Mutating a nanobody against a bacterial response regulator

The target is a bacterial response regulator containing a CheY-like receiver domain and an HTH DNA-binding domain, possibly shown here as just one domain.

Target sequence: MDAWHLIWHDLQNWLHRKRLFAMDLEAYRALHLVAERQQRSPGEVASQLFEQAAQEQDAQAWTLRCWEHLSPRQKQITAHICRGDSNRQMALQLNISQTTVKSHVEIILRKFGVGNRVALRVLLSPWDLSAYL

Starting nanobody, numbered sequentially rather than by an antibody scheme: QVQLVETGGGLVQPGGSLRLSCTASGFTRRINVMTWYRQAPGKQRELVAVIATANGRSNYTDSVRGRFTISRDNTKNMVYLQMNSLKPEDTAVYYCNVNGNSSWGQGTQVTVSS

Predicted structure:
Amino acid sequence: MDAWHLIWHDLQNWLHRKRLFAMDLEAYRALHLVAERQQRSPGEVASQLFEQAAQEQDAQAWTLRCWEHLSPRQKQITAHICRGDSNRQMALQLNISQTTVKSHVEIILRKFGVGNRVALRVLLSPWDLSAYL
Amino acid sequence: QVQLVETGGGLVQPGGSLRLSCTASGFTRRINVMTWYRQAPGKQRELVAVIATANGRSNYTDSVRGRFTISRDNTKNMVYLQMNSLKPEDTAVYYCNVNGNSSWGQGTQVTVSS
């Protein structure tokens, strides 16, 4: 009598933290190949991959929104930062003062939620901004 | 309210290794970048390493490139700094930071001396 309640409770606790879904055979085989190489269960690998992909998509969407809120001049300055140009180099190429460049850089860093230009370069490293140079 | 806790510092001999950890909590916004800084006595705080959370890309200041490795665990909001081939000039208080936040933790002391 109570043994069935204990089994049912254990099953419900186990299932409560998991959900089941179907996937096509090609995806199933690919998942298991990755899991075998990593010596992990397919469920652990699948959960990790989906969580990582969701986080990446959310971060990409947010980063694009930050970019869209930059002024045209700030987009140019962002491209120069990502190329590694100094404030002096930017000032010369854009024909503005170094003080003006510094002010824009501070605003850009704040808008992207980073503390320095090295961090901005890392954040935007997948982007090709050559059109704004 | 953001809270940052650095651990793993200590006293080591030159050529030794340490692994620093940083736990970040209290965020209401996405963590985009995690960064290690250091501050030696009488000097300004300087960048050591940075990692972007979404793409895993990282960069380092020249003086530590090839010796230090930044890594992260997205599921735990943790960042690590593996420090190898330590030199006396690496002696400093090490701080982590998230998104350039103005709040800082207590830091963790790293001392490299013979």

All structures and effects described here are computed predictions for the binding interface, not measurements.

1. How would you describe the impact of R57P on binding?

Result: Strongly negative, the prediction suggests. In the starting nanobody, R57 of CDR2 only grazes the target's V122, S125 and P126, yet the proline mutant cannot be placed reliably on the target. So little contact is at stake that the backbone is the likelier cause: proline restricts its angles and removes an amide hydrogen. The starting design stays.

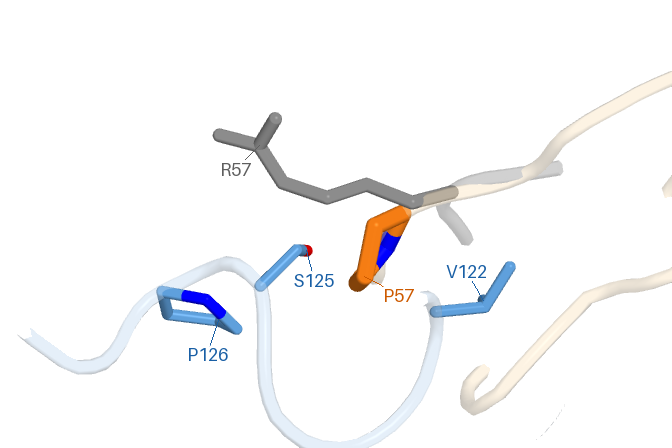
R57P near target V122, S125 and P126, with the old side chain gray, the new one orange and target residues blue. These views use one predicted model apiece and draw its polar contacts as dashes; the discussion ignores those that don't recur across predictions.

2. Does binding survive A54W/N59D intact?

Result: Yes, and it is predicted to improve. In CDR2, A54 rested against target A59 alone. The larger W54 also reaches target Q60, L123 and P126 and hydrogen-bonds to the L123 backbone. Nanobody N59 lay against target V118, whereas D59 only brushes V118 and V122. The wider reach of tryptophan is a tempting explanation, but this pair cannot show which mutation helps. Both are carried forward in the best design so far.

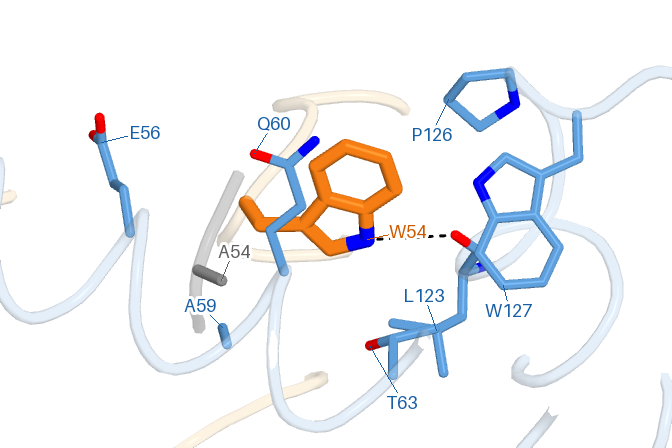
A54W with target E56, A59, Q60, T63, L123, P126 and W127.

3. What is V50Y likely to do to binding?

Result: Likely diminish it sharply. V50 in CDR2 sits against the target's helical A119 and V122, a good match of small nonpolar side chains. With tyrosine, no dependable binding arrangement emerges, perhaps because the ring is too large for the space. V50 stays.

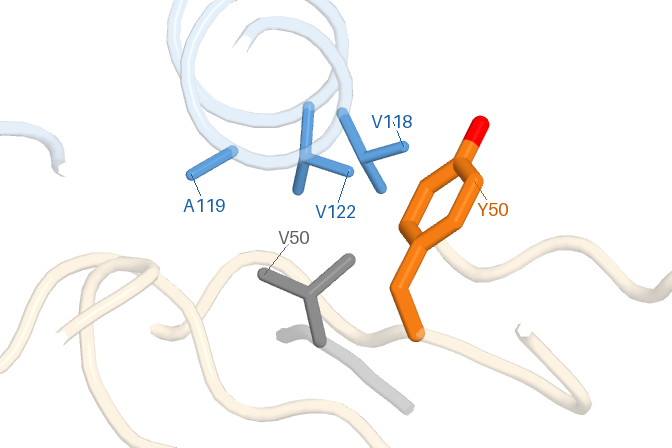
V50Y with target V118, A119 and V122.

4. Should S58L go into the affinity-maturation round?

Result: No; it is predicted to undermine binding severely. S58 in CDR2 makes only glancing contact with target V122, and the leucine mutant has no clear placement on the target. The contacts do not explain this, though a bulky, nonpolar side chain may disturb the local CDR2 structure.

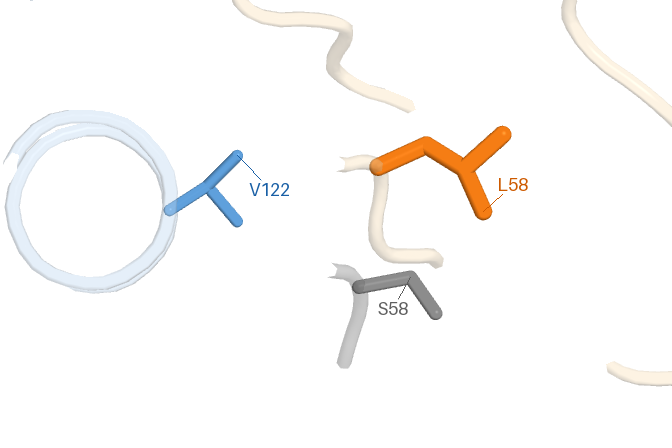
S58L beside target V122.

5. How would you describe the impact of R57G on binding?

Result: Negligible, most likely. In the best design so far, R57 lies against P126 in a target loop. Glycine gives that up and just skims target V122. The arginine side chain therefore seems dispensable here, which supports a backbone explanation for R57P. With nothing gained, R57 stays.

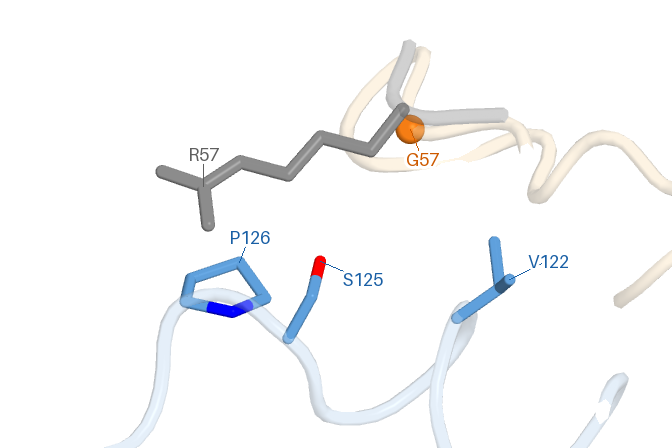
R57G near target V122, S125 and P126.

6. Does binding survive N101D intact?

Result: Yes, and the predicted binding improves. Neither asparagine nor aspartate at this CDR3 position keeps a steady contact with the target, so contacts cannot account for the gain. The new negative charge might act at a distance or alter the loop's shape. N101D joins A54W/N59D in the best design so far.

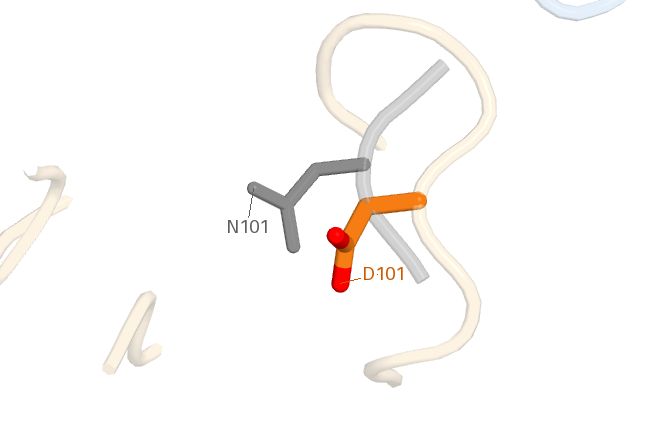
N101D, with no target residue close enough to be drawn.

7. What is A52F likely to do to binding?

Result: Likely weaken it greatly. A52 in CDR2 nestles against V122 and L123 on the target helix, while the phenylalanine mutant finds no convincing fit. Nonpolar chemistry suits these neighbours, so the size and rigid, flat shape of the ring are the probable obstacles. The mutation is dropped.

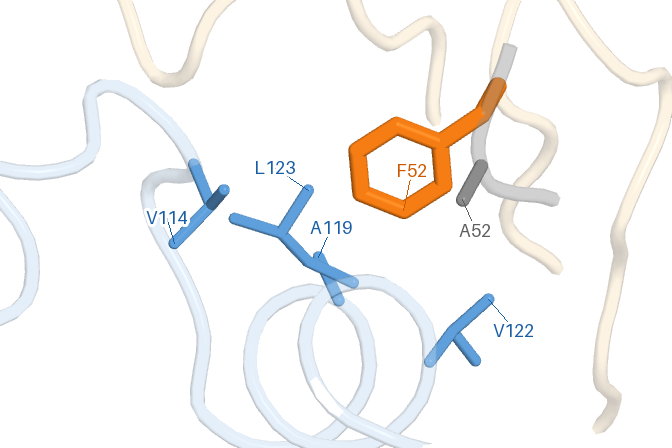
A52F with target V114, A119, V122 and L123.

8. Should N55D go into the affinity-maturation round?

Result: No; it is expected to weaken binding. N55 in CDR2 hydrogen-bonds to the backbone of target V122 and L123 and leans on P126, whereas D55 holds no lasting contact. Asparagine can donate hydrogen bonds to backbone carbonyls and charged aspartate cannot, which plausibly explains the loss.

The effect spreads. Nanobody N32 loses a hydrogen bond to the target F112 backbone, A52 loses target V122, and W54 trades target Q60 for E56. A new hydrogen bond from R57 to the target V122 backbone does not compensate.

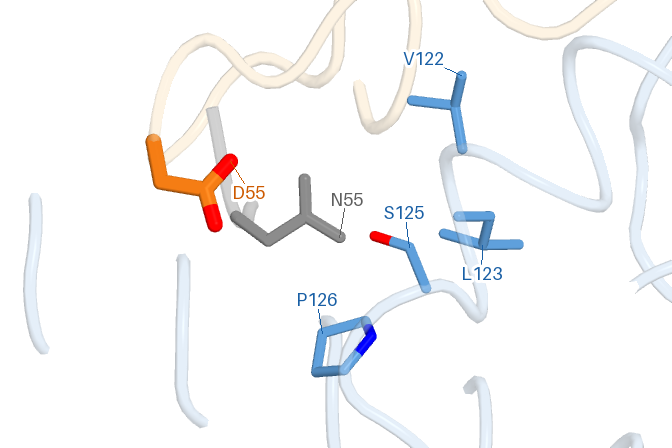
N55D with target V122, L123, S125 and P126.

9. How would you describe the impact of I51G on binding?

Result: Negligible, according to the prediction. Isoleucine and glycine at this CDR2 position both make only faint contact with target V122. Elsewhere, nanobody R29 gains contact with target W62, while N32, V33 and W54 lose their links to target F112, A119 and L123, respectively. The changes appear to add up to little, and I51 stays.

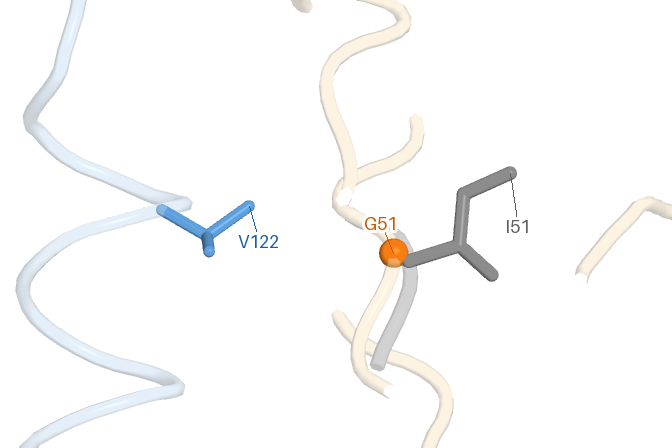
I51G beside target V122.

10. Does binding survive N55D/R57K intact?

Result: No, it is predicted to weaken drastically. In the best design so far, N55 bonds to the backbone of target V122 and L123, and R57 lies along target S125 and P126, hydrogen-bonding to both the backbone and side chain of S125. The double mutant has no trustworthy bound position. N55D was already unfavourable alone. Lysine keeps the charge but lacks arginine's broad hydrogen-bonding group, which may compound the damage, though R57K is not tested by itself. Neither is kept.

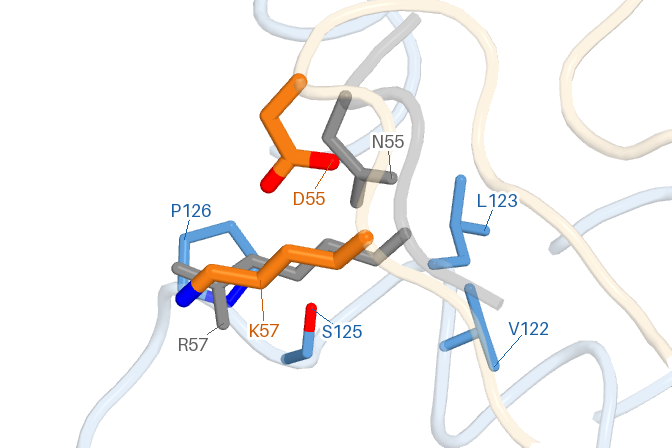
N55D/R57K with target V122, L123, S125 and P126.

11. What is W54G likely to do to binding?

Result: Likely nothing. W54 covers target A59, Q60, L123 and P126 and bonds to the L123 backbone, while glycine merely grazes target E56 and A59. The contacts do not explain why losing so much costs so little, and this casts doubt on tryptophan as the source of the A54W/N59D gain. W54 is retained.

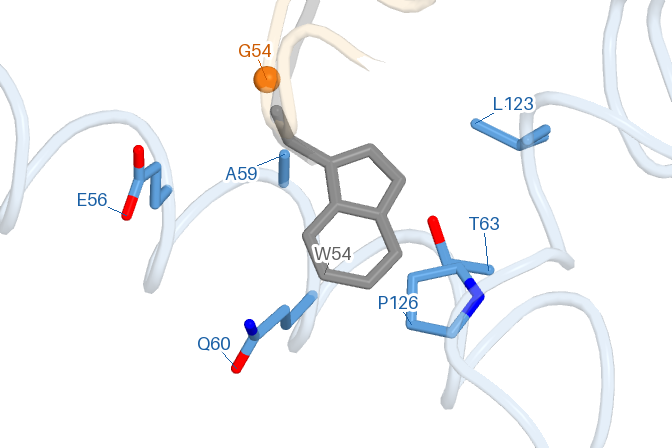
W54G with target E56, A59, Q60, T63, L123 and P126.

12. Should A52I go into the affinity-maturation round?

Result: Yes; it is predicted to boost binding. I52 meets the same target residues as alanine, V122 and L123, but offers more nonpolar surface. It probably fills space that alanine leaves open, without the bulk of phenylalanine's ring. Framework L47 also gains contact with target N116. Meanwhile, W54 loses target P126 and N55 loses both hydrogen bonds to the target backbone, so those bonds are not needed in every setting. A52I is added to the best design so far.

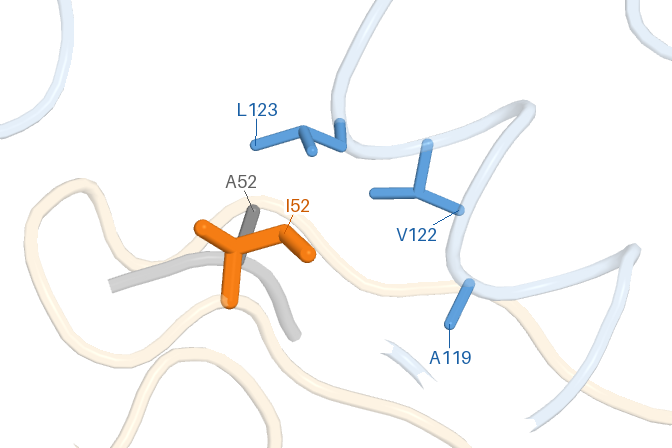
A52I with target A119, V122 and L123.

13. How would you describe the impact of T35R/S58A on binding?

Result: Strongly negative, most likely. T35 in CDR1 lightly touches N116 in a target loop, and S58 lightly touches target V122. With both replaced, the nanobody cannot be positioned with any certainty. A long, charged arginine could crowd the interface, or the serine's polar group could be missed, but the two effects cannot be separated. Both mutations are dropped.

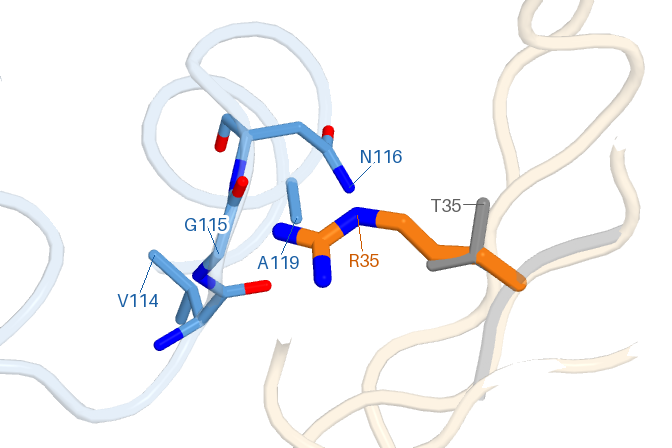
T35R, laid onto the earlier design's pose, with target V114, G115, N116 and A119.

14. Does binding survive W54A intact?

Result: Yes, intact in the prediction. W54 now spans target E56, A59, Q60 and L123, and alanine leaves only slight contact with E56 and A59. As with glycine, the ring seems optional. That points to N59D as the useful half of the earlier pair, although other mutations have since changed the background. W54 stays.

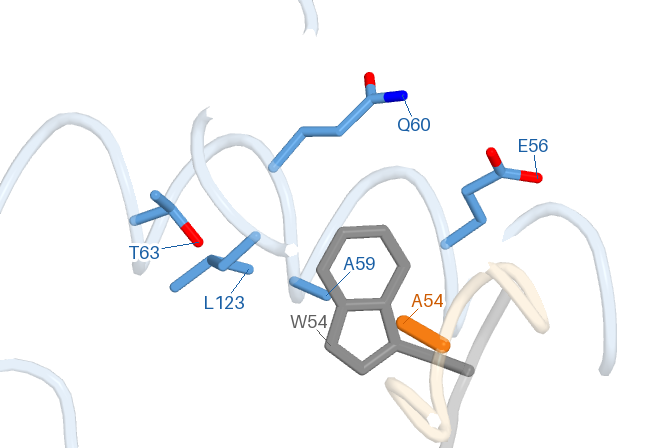
W54A with target E56, A59, Q60, T63 and L123.

15. What is S58N likely to do to binding?

Result: Likely nothing. Asparagine, like serine, only skims target V122. Both are small and polar, unlike leucine and alanine, so polarity may matter here, though alanine was tried only alongside T35R. S58 stays.

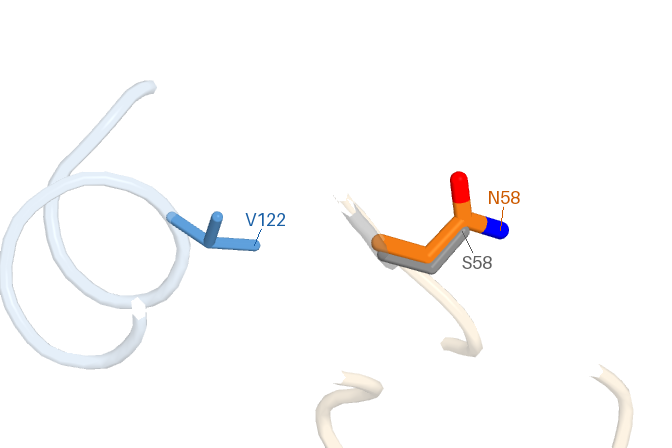
S58N beside target V122.

The best design overall is A52I/A54W/N59D/N101D. It is predicted to bind far better than the starting nanobody, with moderate confidence in the modelled interface.

Final sequence: QVQLVETGGGLVQPGGSLRLSCTASGFTRRINVMTWYRQAPGKQRELVAVIITWNGRSDYTDSVRGRFTISRDNTKNMVYLQMNSLKPEDTAVYYCNVNGDSSWGQGTQVTVSS

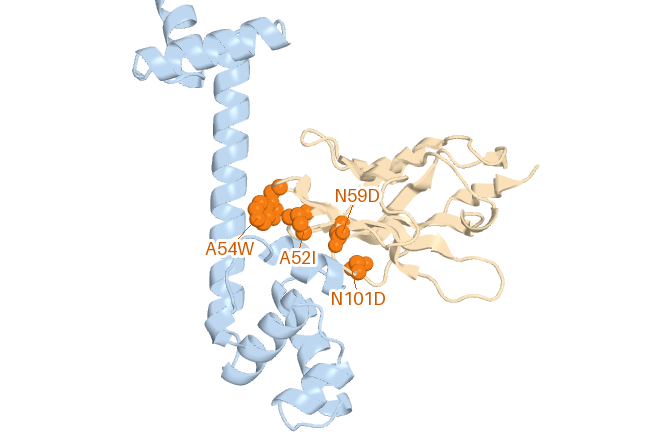
The final complex, with the target pale blue, the nanobody pale orange and side chains that differ from the start as orange spheres.

For this target, the predictions favor medium-sized aliphatic side chains against the nonpolar patch formed by V114 and the helical V118, A119, V122 and L123. Nanobody V33, L47, V50 and I52 cover this patch, and isoleucine at 52 is the clearest gain at a contact position. At the margins, W54 reaches target E56, A59, Q60 and L123, and R57 meets target P126, but both positions tolerate glycine. The predictions also favor asparagine over aspartate at 55, a small polar residue at 58, aspartate at 101 and, less certainly, aspartate at 59 beside target V118. They argue against aromatic rings at 50 and 52, proline at 57, leucine at 58, and the pairs N55D/R57K and T35R/S58A.